Student: What surface does this nanobody cover on its target, a response regulatory domain-containing protein from Verrucomicrobiota?

Target sequence: MQPGPETSLLDPSDNTALVCVDHQHDQTLLVAHLTHMAYKVHLSPSAEDILLKLQTNSYNVVIVSENFKGATPQTNPILREIVQQPGSQRRQHFVVLLSDHLPTDDAMSAFAQSVDLTINNRDLANFKPVLRRGLAQHRELYQPLHDALTTAAVM

Starting nanobody: DVQLVESGGGLVQAGGSLRLSCAASGFTLSDSLLYWGRQAPGKGREWVSDIIGGDSSSYYASSVKGRFTISRDNAKNTLYLQMNNLKPEDTALYYCVKLEIYIGEPGPQVWGQGTQVTVSS

Co-folded model of the target and the binder:
């Protein structure tokens, strides 16, 4: 039995990803890479359906284009939904923001956008190694907190 | 009913060329998302190339860019991969995959059985 709020990250049999991009090549590339990484990948034709999926499903990885369905970063309903989630629910998702403006794998950009990873669209061909590095770094952060001595006790 | 059949693989010397075909039946190729993938022995699957839309915009993995060319013939419902200047690291089972885009759960992806390409040094 695998109780706790991060159970989805510890249950590898059903790794799932949600892809919110419009461009067909980007869809094809992302789905191929995620499938090759053993993710079950969900797509959707609309922001409304994506919001429903986020409310009814648990996704380990969520990939969203900042301009999905003609949105702007300020009006993107998918980003708003994710950013507004309570901390425990928010941490169940590894959120990747695809942007024409933000630099790839820049921690300050990700922090400012309240996501876990940014990828500039010019670098999307390198999605797989970039995602693997981001996921590994995320695991390194949370694994010591779960397994090891309290920081106060060690210090 | 939906099928993908790859052909054109074989043994070739490094520097050589091969042309792979993926014959599609049961659906219209130009209305679908398809890509070429490959799997080398003991390694994971790798996306290689796709071709998108009626304007035939094409995309390639960095490892094959400039050497491989994807194309399609809508009248024959067939996807092609022209592979030039082949290298031993190109040795793999090459396959094409049809992706489904649906509301709700993703539909089953259709995989061909693949065609073996072996590049001798």
């Amino acid at each position: 039995m695998q109780p706790g709020p991060e159970t989805s990250l510890l249950d590898p049999s059903d790794n799932t990803a949600l892809v919110c991009v419009d461009h067909q090549h980007d869809q094809t590339l992302l789905v191929a890479h995620l499938t090759h990484m053993a993710y079950k990948v969900h797509l959707s034709p609309s922001a409304e359906d994506i919001l429903l999926k986020l409310q009814t499903n648990s996704y380990n990885v969520v990939i969203v284009s900042e301009n999905f369905k003609g949105a702007t970063p300020q009006t993107n309903p998918i980003l708003r939904e994710i950013v507004q989630q309570p901390g425990s629910q928010r941490r169940q998702h590894f959120v990747v923001l695809l942007s024409d403006h933000l630099p790839t794998d820049d921690a300050m950009s990700a922090f400012a956008q309240s996501v876990d990873l940014t990828i500039n669209n010019r670098d999307l061909a390198n999605f797989k190694p970039v995602l693997r590095r981001g996921l590994a770094q995320h695991r390194e952060l949370y694994q010591p907190l779960h397994d090891a001595l309290t920081t106060a006790a060690v210090m | 009913d939906v099928q993908l059949v790859e052909s054109g693989g074989g043994l070739v010397q490094a520097g050589g060329s091969l042309r792979l075909s993926c014959a599609a039946s049961g659906f219209t190729l130009s209305d679908s998302l398809l890509y070429w993938g490959r799997q080398a022995p003991g390694k994971g699957r790798e996306w290689v190339s796709d071709i998108i839309g009626g304007d035939s915009s094409s995309y390639y993995a960095s490892s094959v860019k400039g050497r491989f060319t994807i194309s399609r013939d809508n009248a024959k419902n067939t996807l092609y991969l022209q592979m030039n200047n082949l290298k031993p690291e190109d040795t793999a089972l090459y396959y094409c995959v049809k992706l489904e885009i649906y509301i709700g759960e993703p539909g089953p992806q259709v995989w061909g059985q693949g065609t073996q390409v072996t590049v001798s040094s």

Tutor: It covers a helix face from target Gln24 to His36, plus the strand and loop around His42 to Pro45. Numbering is sequential along each chain, not by an antibody scheme. All structures and binding effects here are predicted rather than measured. Each mutant is built on and compared with the reference, the best design so far.

Student: What does p.Asp50Ser do in the binder's CDR2?

Tutor: It is predicted to be deleterious. Binder Asp50 hydrogen-bonds to target His25 and rests against Thr28. Serine is shorter and uncharged, so it may not sustain that bond, though the mutant has no reliable pose to inspect.

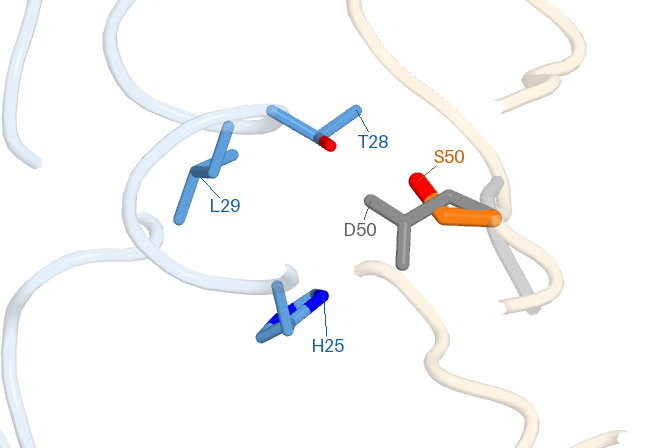
The p.Asp50Ser swap, with the old side chain gray, the new one orange, and target His25, Thr28 and Leu29 blue. The close-ups each come from a single predicted structure, whose polar contacts are dashed; the text goes by what most predictions agree on, which may be fewer bonds.

Student: And p.Leu33Arg in CDR1 with p.Gly53Tyr in CDR2?

Tutor: The pair comes out behind in the prediction. Binder Leu33 lies against target Gln24, which Gly53 only grazes. Added bulk and charge might crowd that spot, but the mutant's placement is uncertain, and neither swap can be blamed alone.

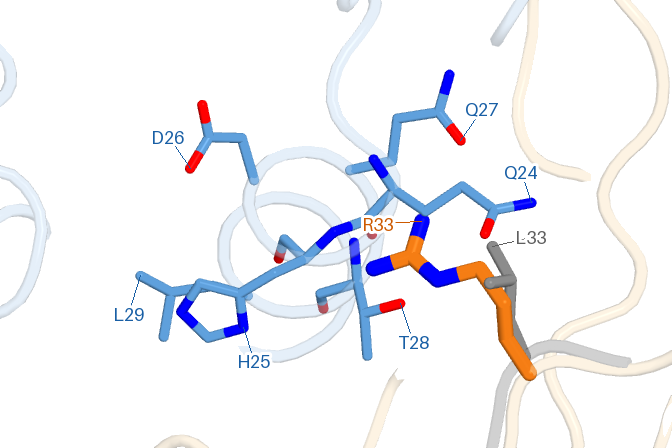
The p.Leu33Arg swap beside target Gln24, Gln27 and Thr28.

Student: What about p.Glu105His in CDR3?

Tutor: The calculation disfavors it. Binder Glu105 hardly reaches target His42, and no dependable model of the mutant complex emerges, so the contacts do not explain the loss.

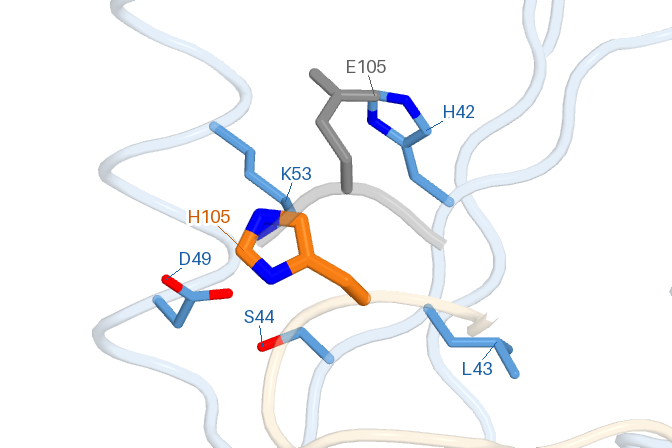
The p.Glu105His swap near target His42, Asp49 and Lys53.

Student: How do p.Leu99Gln and p.Gly104Tyr fare, both in CDR3?

Tutor: They are predicted to destabilize the complex. Binder Leu99 covers target Thr28 and Val31, while Gly104 skirts Asp49 and Lys53. The new pose is unresolved; glutamine may be too polar for its patch, or tyrosine may strain the loop.

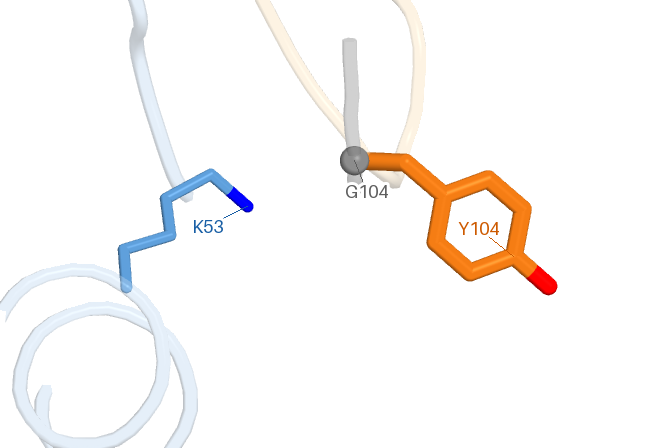
The p.Gly104Tyr swap with target Lys53.

Student: What happens with p.Pro106Leu, further along that loop?

Tutor: It falls behind in the prediction. Binder Pro106 leans on target His42. Its ring restricts the backbone and may shape CDR3 against the strand, but leucine's own position is unclear.

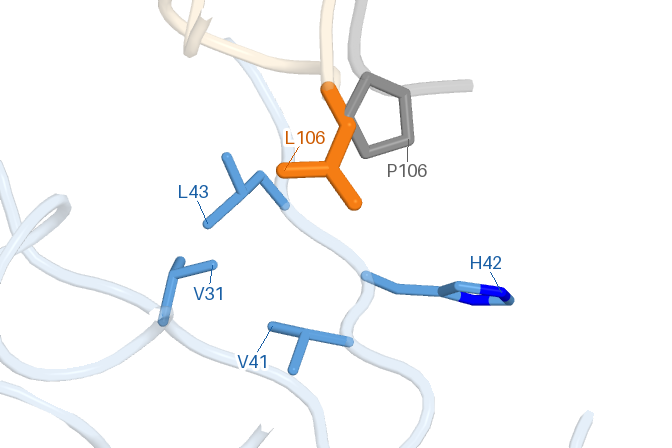
The p.Pro106Leu swap by target Val41, His42 and Leu43.

Student: And p.Tyr35Trp in CDR1 with p.Gly104Trp?

Tutor: That mutant is disfavored by the calculation and has no trustworthy pose. Binder Tyr35 sits on target Thr28 and Ala32 and hydrogen-bonds to His36. Tryptophan lacks its hydroxyl, and the large ring could be hard to accommodate at either position.

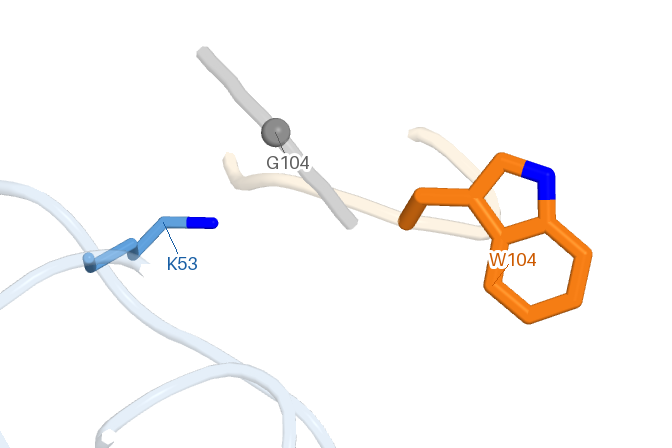
The p.Gly104Trp swap with target Lys53.

Student: What of p.Leu33Asn with p.Tyr59Trp in CDR2?

Tutor: The combination is predicted to be deleterious. Binder Leu33 meets target Gln24, and Tyr59 meets target His25. Asparagine offers less nonpolar surface and tryptophan needs more room; without a settled pose, either could be responsible.

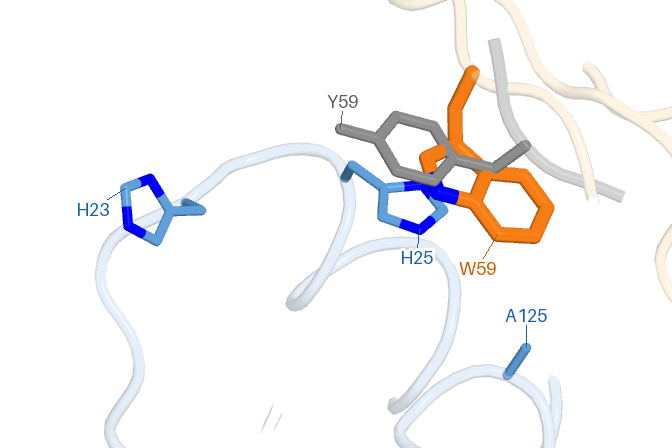
The p.Tyr59Trp swap near target His23, His25 and Ala125.

Student: Suppose p.Tyr59Leu comes with p.Leu99Phe?

Tutor: The prediction puts it behind the reference. Leucine removes the aromatic ring next to target His25, while phenylalanine may overfill the space over Thr28 and Val31. That remains inference, since the mutant cannot be placed reliably.

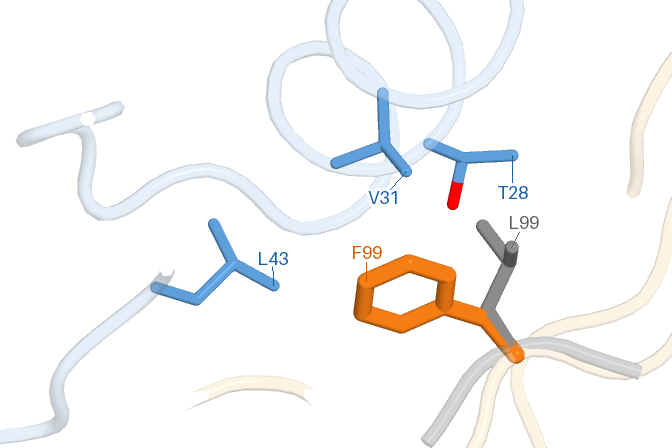
The p.Leu99Phe swap facing target Thr28, Val31 and Leu43.

Student: How about p.Tyr35Trp with p.Ile103Val in CDR3?

Tutor: This is also predicted to destabilize the complex, with no clear pose. Valine shortens the binder side chain that reaches target Pro45. Both mutants carrying Trp35 lose ground, which casts suspicion on it without isolating it.

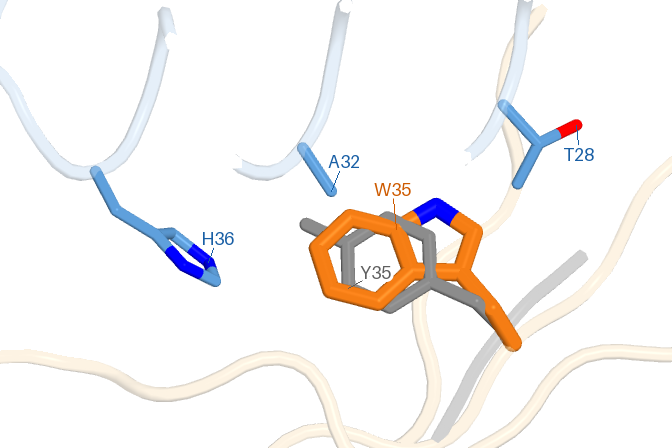
The p.Tyr35Trp swap beside target Thr28, Ala32 and His36.

Student: What does p.Asp50Leu do?

Tutor: It is disfavored by the calculation. Its geometry is uncertain, but a leucine side chain cannot hydrogen-bond to target His25. Together with the serine result, this suggests that the site needs a polar group with suitable reach.

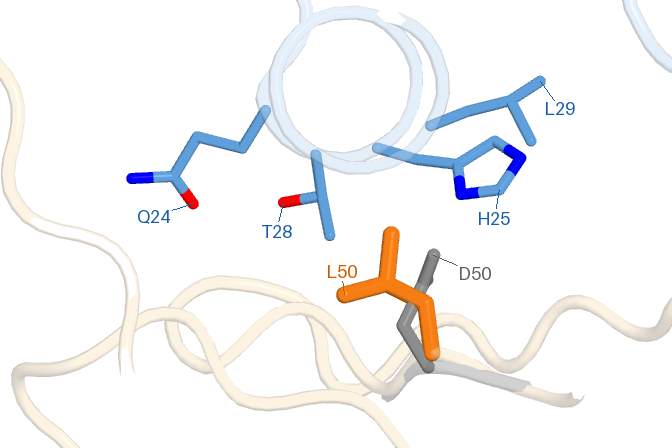
The p.Asp50Leu swap near target His25 and Thr28.

Student: And p.Ile101Val with p.Glu105Gly in CDR3?

Tutor: They come out behind in the prediction. Binder Ile101 makes a hydrophobic contact with target Leu43, which the smaller valine might weaken. No firm pose confirms this, and the glycine could also contribute.

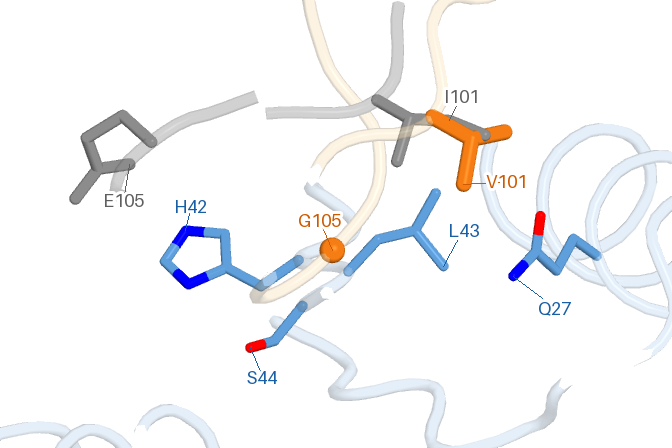
The p.Ile101Val and p.Glu105Gly swaps near target His42, Leu43 and Ser44.

Student: What if p.Glu105Gly is paired with p.Ile52Thr in CDR2?

Tutor: That is predicted to be strongly beneficial, and both swaps enter the reference. Binder Thr52 keeps isoleucine's contacts with target Gln24 and His25, while position 105 now brushes Leu43 and Lys53 instead of His42. Elsewhere, binder Gly53 gains a backbone hydrogen bond to target Gln24, and binder Gln109 settles against Thr35. The smaller threonine may let CDR2 approach the helix, and glycine may relax CDR3, but the credit belongs to the pair.

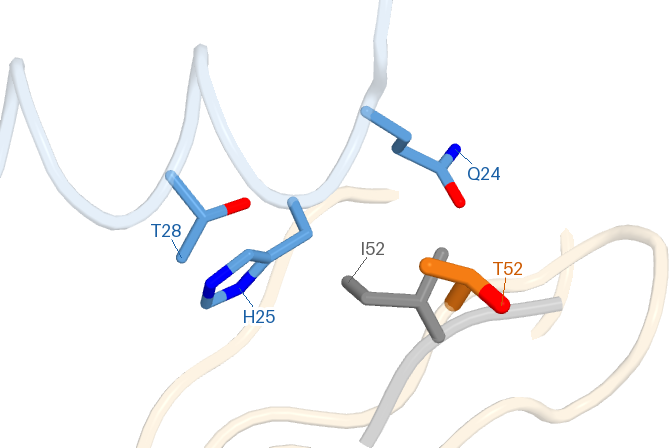
The p.Ile52Thr swap by target Gln24, His25 and Thr28.

Student: How does p.Pro106Leu fare on this reference?

Tutor: It is predicted to be strongly deleterious, again without a credible pose. Losing on both backgrounds suggests that proline's rigidity, or its fit against target His42, matters.

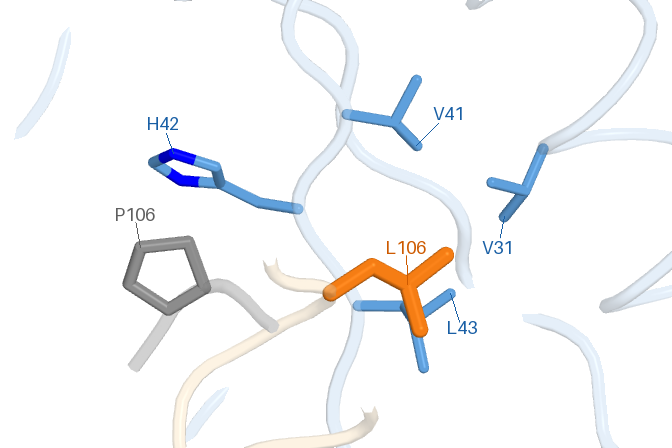
The p.Pro106Leu swap with target Val31, Val41 and His42.

Student: What about p.Gly53Phe?

Tutor: The calculation favors it, so it joins the reference. Binder Phe53 keeps the backbone hydrogen bond to target Gln24 and adds packing against that residue. Binder Leu33 now reaches target Gln27, and Gln109 reaches target Val31. These gains apparently outweigh losing binder Tyr35's hydrogen bond to His36 and Thr52's contact with His25. The similar Tyr53 falls behind alongside Arg33, so its partner or background may explain the difference.

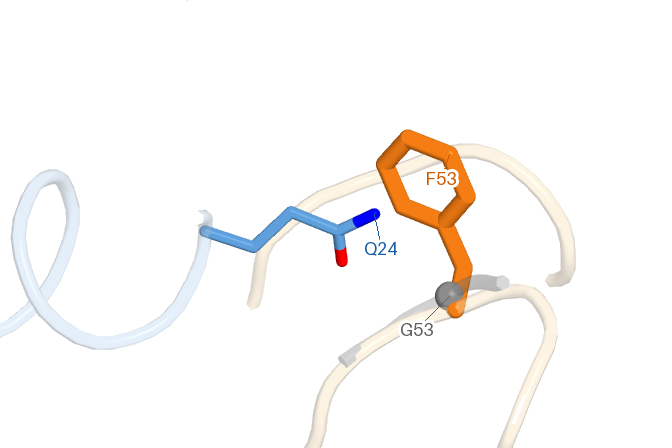
The p.Gly53Phe swap beside target Gln24.

Student: And p.Ile103Met?

Tutor: It is predicted to be neutral, and the reference keeps isoleucine. Binder Ile103 touches target Pro45, whereas the flexible methionine lies against His42, plausibly an even trade.

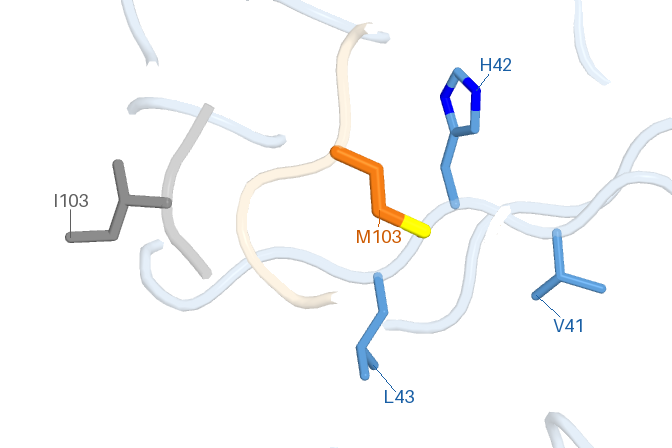
The p.Ile103Met swap near target Val41, His42 and Leu43.

Student: What comes of p.Asp50Glu with p.Tyr102Asn in CDR3?

Tutor: They come out far behind in the prediction. Binder Glu50 keeps the hydrogen bond to target His25 and adds bonds to its backbone and to Thr28. Binder Tyr102 only skims target Leu43 and Pro45, while Asn102 makes a backbone hydrogen bond to Lys53. These richer contacts do not explain the loss. The longer glutamate may be strained, or tyrosine may support the loop.

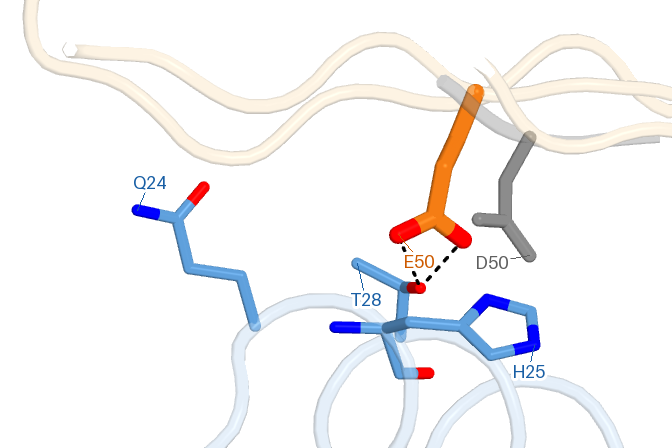
The p.Asp50Glu swap facing target Gln24, His25 and Thr28.

Student: How about p.Leu99Tyr with p.Ile101Asn?

Tutor: They are predicted to destabilize the complex greatly, leaving no convincing pose. Binder Leu99 and Ile101 cover target Val31 and Leu43, a nonpolar patch that probably suits a bulky phenol or a polar amide poorly.

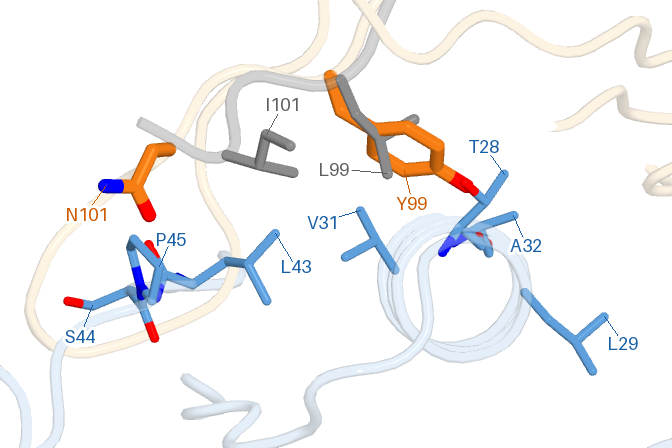
The p.Leu99Tyr and p.Ile101Asn swaps near target Thr28, Val31 and Leu43.

Student: And p.Leu99Ile with p.Gly107Ala, also in CDR3?

Tutor: This mutant comes out ahead in the prediction and becomes the reference. Binder Ile99 retains leucine's contacts with target Thr28 and Val31. Where binder Gly107 has no consistent contact, Ala107 forms a backbone-to-backbone hydrogen bond with target Val41, and binder Ile103 gains contact with Asp49. Alanine may steady the loop against the strand, although neither swap is tested alone.

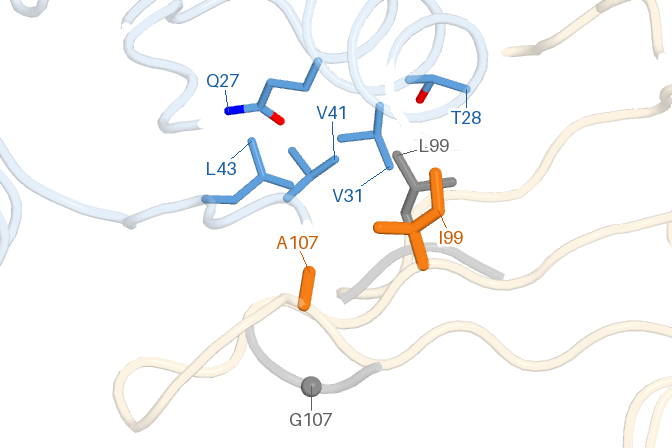
The p.Leu99Ile and p.Gly107Ala swaps by target Thr28, Val31 and Val41.

Student: Which design is best overall?

Tutor: The one carrying p.Ile52Thr, p.Gly53Phe, p.Leu99Ile, p.Glu105Gly and p.Gly107Ala. It comes out far ahead of the start in the prediction, with a confidently modelled interface.

Its sequence: DVQLVESGGGLVQAGGSLRLSCAASGFTLSDSLLYWGRQAPGKGREWVSDITFGDSSSYYASSVKGRFTISRDNAKNTLYLQMNNLKPEDTALYYCVKIEIYIGGPAPQVWGQGTQVTVSS

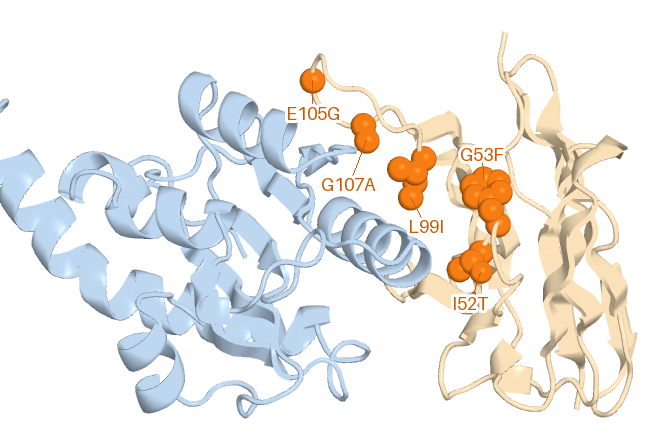
The final complex, with the target pale blue, the binder pale orange, and side chains that differ from the start as orange spheres.

Student: So what does this target want from a binder?

Tutor: The predictions favor a short acidic residue, binder Asp50, at target His25 and Thr28, with compact Thr52 and aromatic Phe53 against target Gln24. Binder Leu33, Tyr35, Trp47 and Tyr59 supply nonpolar and aromatic cover along the helix, while Arg45, Gln109 and Trp111 meet its far end at target Thr35 and His36.

In CDR3, they favor branched aliphatic side chains at 99 and 101 over target Val31 and Leu43, a hydrophobic residue at 103, proline at 106 against target His42, and small Ala107 with its backbone paired to target Val41.

They disfavor replacing binder Asp50 with serine or leucine, or Pro106 with leucine. Evidence from paired swaps also argues, less directly, against Glu50, Trp35, polar or aromatic residues at 99, and smaller or polar residues at 101.